Engineer: Which surface of this bacterial copper chaperone does our nanobody cover? Both chains are numbered sequentially, without antibody numbering.

Target: MSRITLKIGGMSCEHCVQRVTRALSALPGVKEVRVDLATGTASLEKPEELSREEIIRAVEEAGYRVEE

Starting nanobody: QVQLVESGGGLVQAGDSLRLSCAASGRTDDTAYYAWFRQAPGKEREFVAAITAIFGRTYYADSVRGRFTISKDNAKNTVNLRMNSLKSEDTAIYYCAAYVFDDSYEYNPGAKKSYWGQGTQVTVSS

Co-folded model of the target and the binder:
């Protein structure tokens, strides 16, 4: 398990926080998802087998963008 | 509530294939993913494979990658594990699990409750 942090574009309200939280929490093995609306960030603990690309895809499928 | 019933276990020879099925019933709408775990005698339960409920993305433990395939049949509401090239170290009780979002945990967004089947025995003789 390792912890990563992502910058999320397109989050403007509390409903966005819930949607991003559920999208990331639906990834197998992901734990401790925390989404901060003020900074536009999400952090999570992930298994090593789970790639950054899969995490980005999950965020995009929920309707948001991962920023660089 | 989600109920899970596994089937398809049995005694096979090394090198054989076997297909496990997991029938899911009940309130499955908020399922995040389904998974297979296994527990061999004297060992802790270990992750085998998972499939996400909405988009069908699959994940595998390194020990089974390339040999096992997890799939989901939405029409039958079943989760299947096709096991090829079985080895004696694959001998275990196999459990199906569903991880379902639990709205009663408002203070912990993304919290999930797990539901488990009773398990099905797979024995691989050499």
């Amino acid at each position: 398990m390792s912890r990563i942090t992502l910058k999320i574009g397109g989050m403007s309200c509390e409903h966005c926080v819930q949607r991003v939280t559920r999208a990331l929490s639906a990834l197998p093995g992901v734990k401790e998802v925390r989404v901060d609306l003020a900074t536009g960030t999400a952090s999570l603990e992930k298994p090593e087998e789970l790639s950054r690309e899969e995490i980005i895809r999950a965020v995009e499928e929920a309707g948001y963008r991962v920023e660089e | 509530q989600v109920q899970l019933v596994e089937s398809g276990g049995g005694l096979v020879q090394a090198g054989d294939s076997l297909r496990l099925s997991c029938a899911a019933s009940g309130r499955t709408d908020d399922t995040a993913y389904y998974a297979w775990f296994r527990q061999a005698p004297g060992k802790e339960r270990e992750f085998v494979a998972a499939i996400t409920a909405i988009f069908g993305r699959t994940y595998y433990a390194d020990s089974v990658r390339g040999r096992f395939t997890i799939s989901k049949d939405n029409a039958k509401n079943t989760v299947n594990l096709r096991m090829n090239s079985l080895k004696s170290e694959d001998t275990a009780i196999y459990y199906c699990a569903a991880y379902v979002f639990d709205d009663s945990y408002e203070y912990n967004p993304g919290a999930k409750k797990s539901y488990w089947g009773q398990g099905t025995q797979v024995t691989v003789s050499s």

Analyst: It covers two helical stretches of the target, one carrying Arg22 and Ala26, the other Glu54 and Glu61, plus loop residues including Pro28 and Leu50. All structures and outcomes here are computed predictions, plausible but untested.

Engineer: The first round mutates the binder with Thr52Arg + Arg57Lys + Phe101Leu. Thr52 touches target Pro28, binder Arg57 pairs with target Glu61, and Phe101 rests against target Arg22, Ser25 and Ala26. True or false: variant and parent sequence, our best so far, bind about equally?

Analyst: False; predicted binding is far worse, with no reliable placement on the target. Three contacts change together, so none can be singled out.

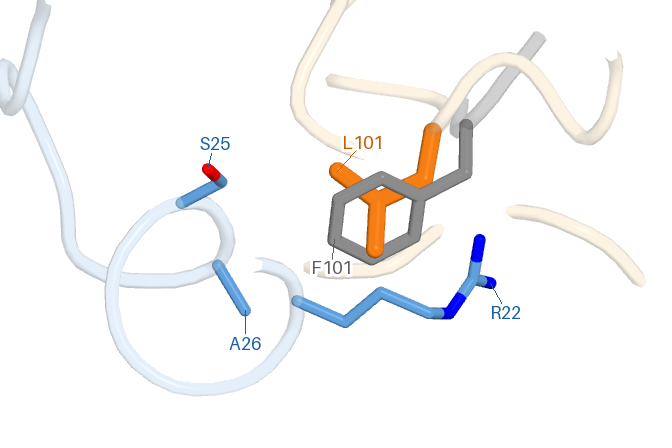
Phe101Leu near target Arg22, Ser25 and Ala26, with the old side chain gray, the new one orange and target residues blue. Only one of the repeated predictions is pictured each time, with dashes for its possible hydrogen bonds; the text follows the consensus of the predictions, so the two can differ.

Engineer: Ala32 meets target Ala26, and Phe55 lies against target Glu61. Would Ala32Lys + Phe55Asn outcompete the parent sequence?

Analyst: No, it is predicted to lose badly, and its position is uncertain. Lysine may crowd a small contact, or asparagine may offer too little surface.

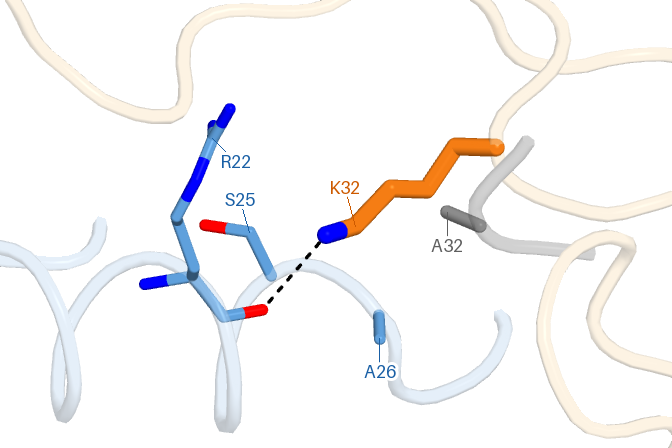
Ala32Lys near target Arg22, Ser25 and Ala26.

Engineer: Ala50 touches target Pro28, and binder Arg57 bridges to target Glu61 despite the target's own Arg57 nearby. Is Ala50Val + Arg57Glu a stronger binder or a weaker one?

Analyst: Much weaker in the prediction, with no dependable binding mode. Glutamate might suit the target's arginine, but probably repels its Glu61. Valine's bulk could also matter.

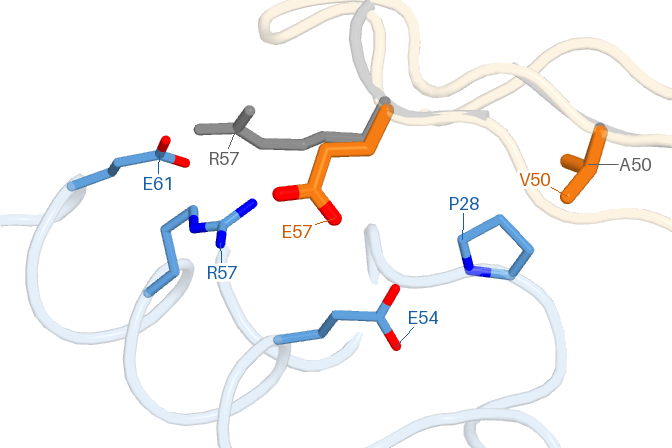
Arg57Glu + Ala50Val laid onto the parent's pose, near target Pro28, Glu54, Arg57 and Glu61.

Engineer: Ala50Ser + Phe55Ser + Arg57Ile alters the contact with target Pro28 and both contacts with target Glu61. What is the expected affinity change?

Analyst: A large predicted decrease, again without a trustworthy arrangement. Losing both an aromatic ring and a salt bridge plausibly leaves that helix poorly held.

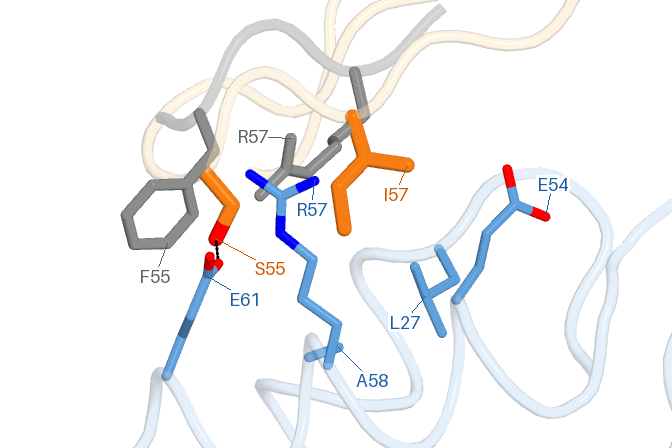
Arg57Ile + Phe55Ser near target Glu54, Arg57 and Glu61.

Engineer: Tyr59 lies against target Pro28, Leu50 and Glu54, while Lys112 hydrogen-bonds to the backbone of target Ser25. Is Tyr59Phe + Lys112Leu expected to enhance or reduce affinity?

Analyst: It is expected to enhance it, and becomes the parent sequence. Phe59 keeps the same neighbours, Leu112 only grazes target Ser25, and Phe101 loses target Ser25 and Ala26. Dropping the hydroxyl may suit the nonpolar proline and leucine, though neither mutation is isolated.

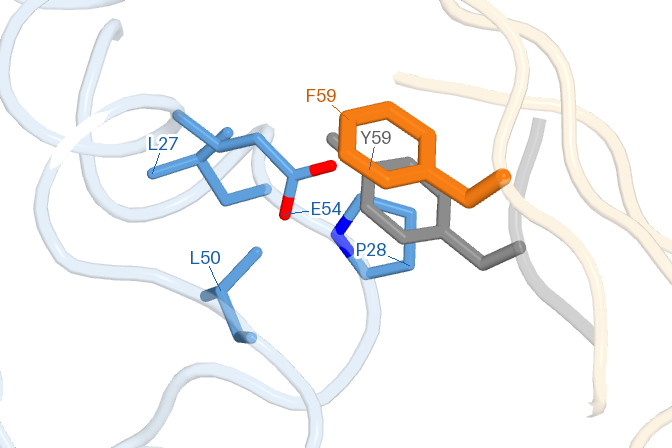
Tyr59Phe near target Pro28, Leu50 and Glu54.

Engineer: Asp30 starts out in a salt bridge with target Arg22; Ile54 and Ser114 have no lasting target contact. With Asp30Asn + Ile54Arg + Ser114Glu, do we lose affinity?

Analyst: No, we are predicted to gain it, and all three carry forward. Asn30 just brushes target Arg22, and the other two stay clear. However, Asp103 regains its original salt bridge to that arginine, and Pro109 adds a backbone hydrogen bond to it. Perhaps the arginine settles better with one acidic partner.

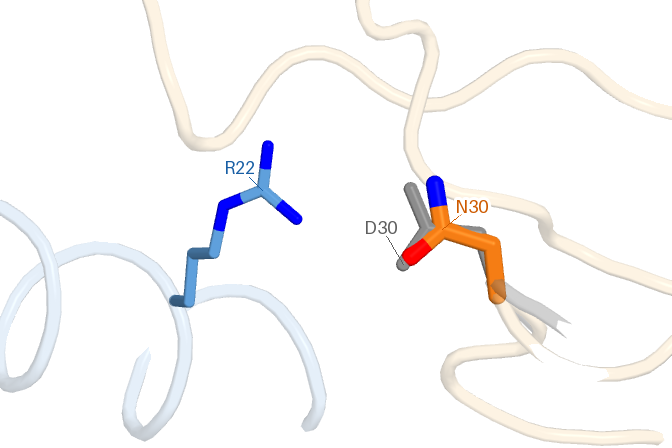
Asp30Asn beside target Arg22.

Engineer: Tyr33 covers target Ala26 and Pro28, while Phe101 and Asp103 engage target Arg22. True or false: Tyr33Ser + Phe101Leu + Asp103Ser binds about as well as the parent sequence?

Analyst: False; it is modelled as far worse, with no clear docking position. Removing two rings and a charge probably strips away too much.

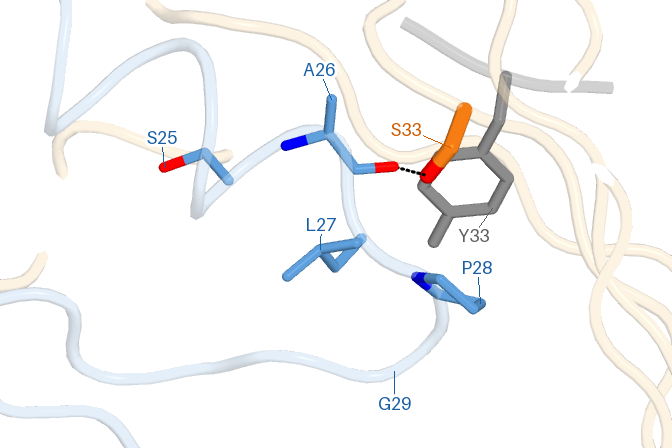
Tyr33Ser near target Ala26, Pro28 and Gly29.

Engineer: Ala32 sits against target Ala26, and Thr52 now only skims target Ala26 and Pro28. Would Ala32Val + Thr52Gln outcompete the parent sequence?

Analyst: No, it is expected to lose heavily, and cannot be placed reliably. Both side chains grow, suggesting that room here is limited.

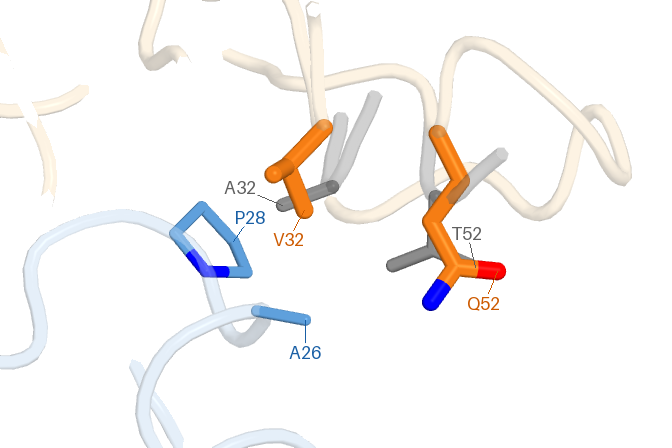
Ala32Val + Thr52Gln near target Ala26 and Pro28.

Engineer: Take Tyr33Thr + Gly110Asn + Leu112Trp. Tyr33 covers target Ala26 and Pro28, Gly110 grazes target Thr21 and Ser25, and Leu112 grazes that serine too. Stronger or weaker?

Analyst: Far weaker by prediction, with its orientation unresolved. Losing the ring could explain it, as could added bulk beside the helix.

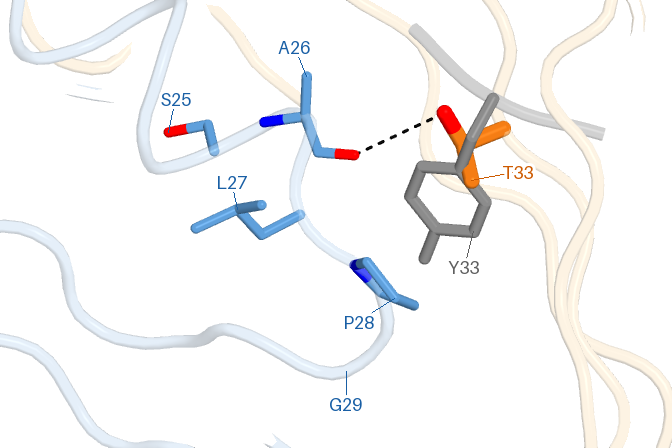
Tyr33Thr near target Ala26, Pro28 and Gly29.

Engineer: Neither Tyr105 nor Asn108 holds a steady target contact. What affinity change is expected for Tyr105Asn + Asn108Asp?

Analyst: A predicted increase, making this the parent sequence. Asn105 stays clear and Asp108 lightly touches target Thr21, so the contacts do not explain the gain.

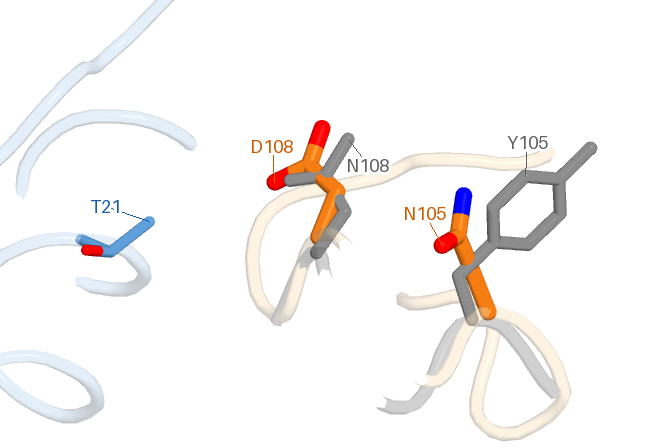
Asn108Asp + Tyr105Asn, with target Thr21.

Engineer: Tyr33 now also hydrogen-bonds to the backbone of target Gly29, and Phe59 meets target Pro28, Leu50 and Glu54. Is Tyr33Ile + Phe59Tyr enhancing or reducing?

Analyst: Expected to be sharply reducing. Tyr59 keeps those neighbours, but Ile33 retains only target Ala26, losing the proline contact and the hydrogen bond. Isoleucine probably cannot replace tyrosine's reach and hydroxyl.

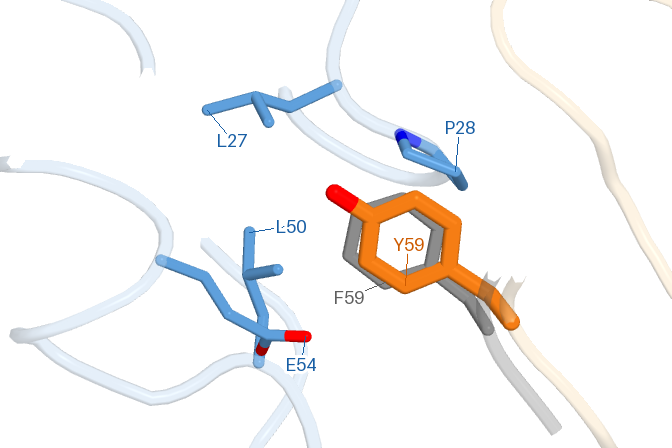
Phe59Tyr near target Pro28, Leu50 and Glu54.

Engineer: Asn30Asp + Phe59Tyr + Asp108Asn restores three starting residues. Asn30 brushes target Arg22, Phe59 meets target Pro28, Leu50 and Glu54, and Asp108 brushes target Thr21. Do we lose affinity?

Analyst: Yes, predicted affinity falls. The contacts stay the same, so they offer no explanation. The drop is smaller than in the previous round, which shares Phe59Tyr, hinting that Tyr33Ile does additional harm there.

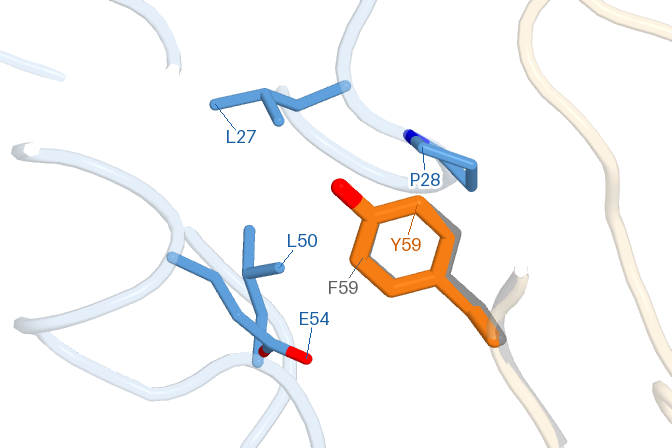
Phe59Tyr beside target Leu27, Pro28, Leu50 and Glu54.

Engineer: Phe101 leans on target Arg22, and Gly110 skims target Thr21 and Ser25. True or false: Phe101Gln + Gly110Leu binds about as well as the parent sequence?

Analyst: False; computed binding is far worse, with no settled placement. The arginine may need an aromatic face, or the binder's loop may need glycine's compactness.

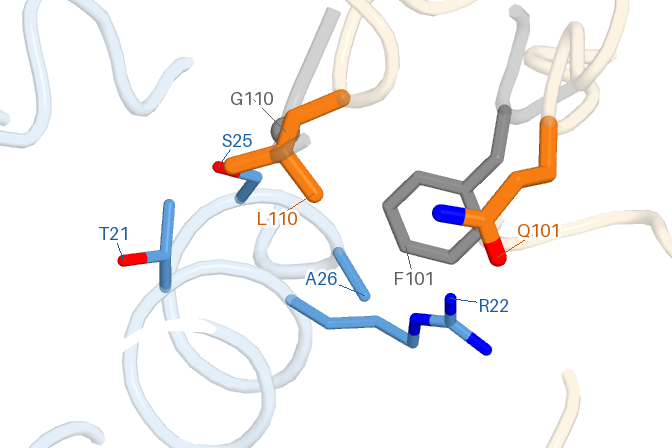
Gly110Leu + Phe101Gln near target Thr21, Arg22 and Ser25.

Engineer: Asp103 pairs with target Arg22. Pro109 hydrogen-bonds to it through the backbone and touches target Gln18 and Thr21. Would Asp103Glu + Pro109Tyr outcompete the parent sequence?

Analyst: Plausibly not; they are predicted to be evenly matched, so the parent stays. Glu103 keeps the salt bridge. Tyr109 keeps proline's contacts, reaches target Glu14 and Val17, and hydrogen-bonds to that glutamate. Preserving the hold on the arginine may matter more than extending the interface.

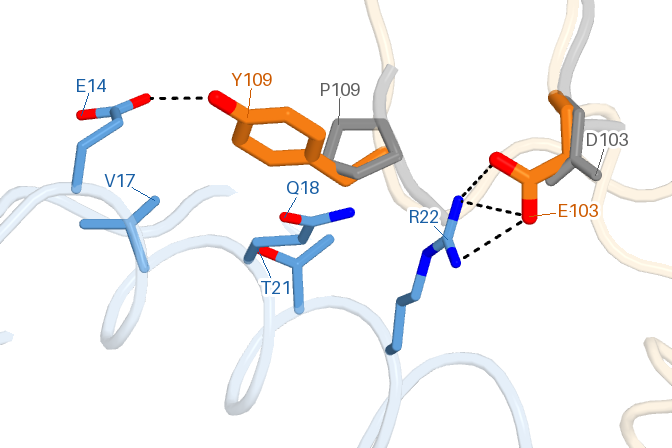
Pro109Tyr + Asp103Glu near target Glu14, Val17, Gln18, Thr21 and Arg22.

Engineer: Thr52 skims target Ala26 and Pro28, Phe59 meets target Pro28, Leu50 and Glu54, and Leu112 grazes target Ser25. Is Thr52Asp + Phe59Gln + Leu112Lys stronger or weaker?

Analyst: Much weaker, as modelled. Lys112 recovers its hydrogen bond to the serine's backbone, but Asp52 only brushes the alanine and Gln59 keeps only the proline. Polar side chains probably suit this largely nonpolar patch poorly.

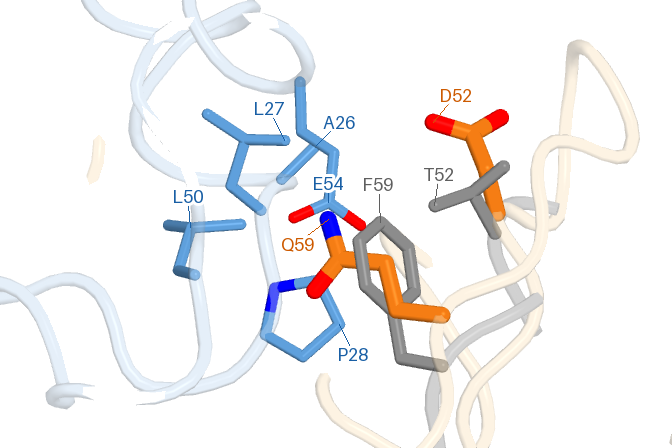
Phe59Gln + Thr52Asp near target Ala26, Pro28, Leu50 and Glu54.

Engineer: Binder Arg57 pairs with target Glu61, while Phe101 and Pro109 engage target Arg22. What change is expected for Arg57Glu + Phe101Glu + Pro109Thr?

Analyst: A large predicted decrease in affinity, with no credible placement. Charge reversal and a lost ring could disturb both helical contacts at once.

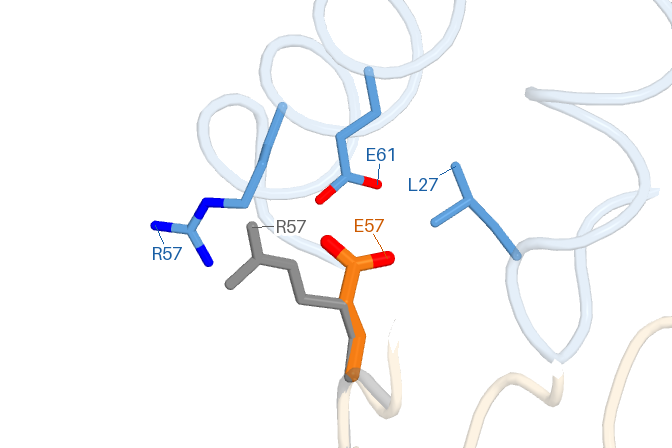
Arg57Glu laid onto the parent's pose, near target Leu27, Arg57 and Glu61.

Engineer: Which design comes out best?

Analyst: The one carrying Asp30Asn + Ile54Arg + Tyr59Phe + Tyr105Asn + Asn108Asp + Lys112Leu + Ser114Glu. It is predicted to bind far better than the start, with moderate confidence in its interface.

Final nanobody: QVQLVESGGGLVQAGDSLRLSCAASGRTDNTAYYAWFRQAPGKEREFVAAITARFGRTFYADSVRGRFTISKDNAKNTVNLRMNSLKSEDTAIYYCAAYVFDDSNEYDPGALKEYWGQGTQVTVSS

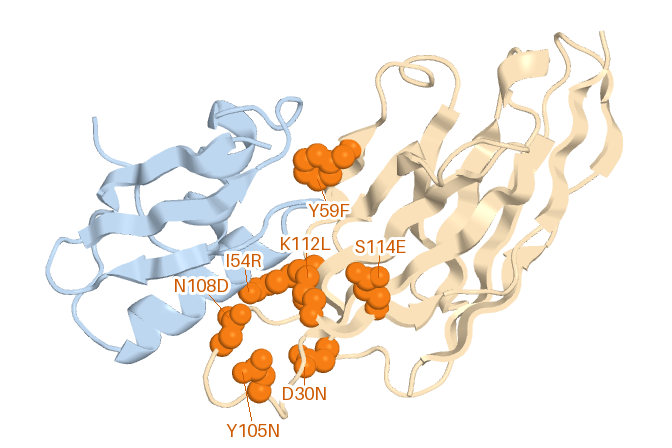
The final complex, with the target pale blue, the binder pale orange and side chains that differ from the start as orange spheres.

Engineer: What does this target want from a binder?

Analyst: Mutations always come in groups, so these preferences are inferred. The predictions favor aromatic cover around target Pro28: binder Tyr33, which also bonds to target Gly29, and Phe59, which reaches target Leu50 and Glu54. Alanines at binder positions 32 and 50 fit alongside.

They also favor holding target Arg22 with Phe101, an acidic side chain at 103 and the backbone at 109, while Phe55 and binder Arg57 hold target Glu61. They disfavor trading these rings for smaller or polar side chains, replacing binder Arg57, and enlarging binder positions 32, 52 or 110.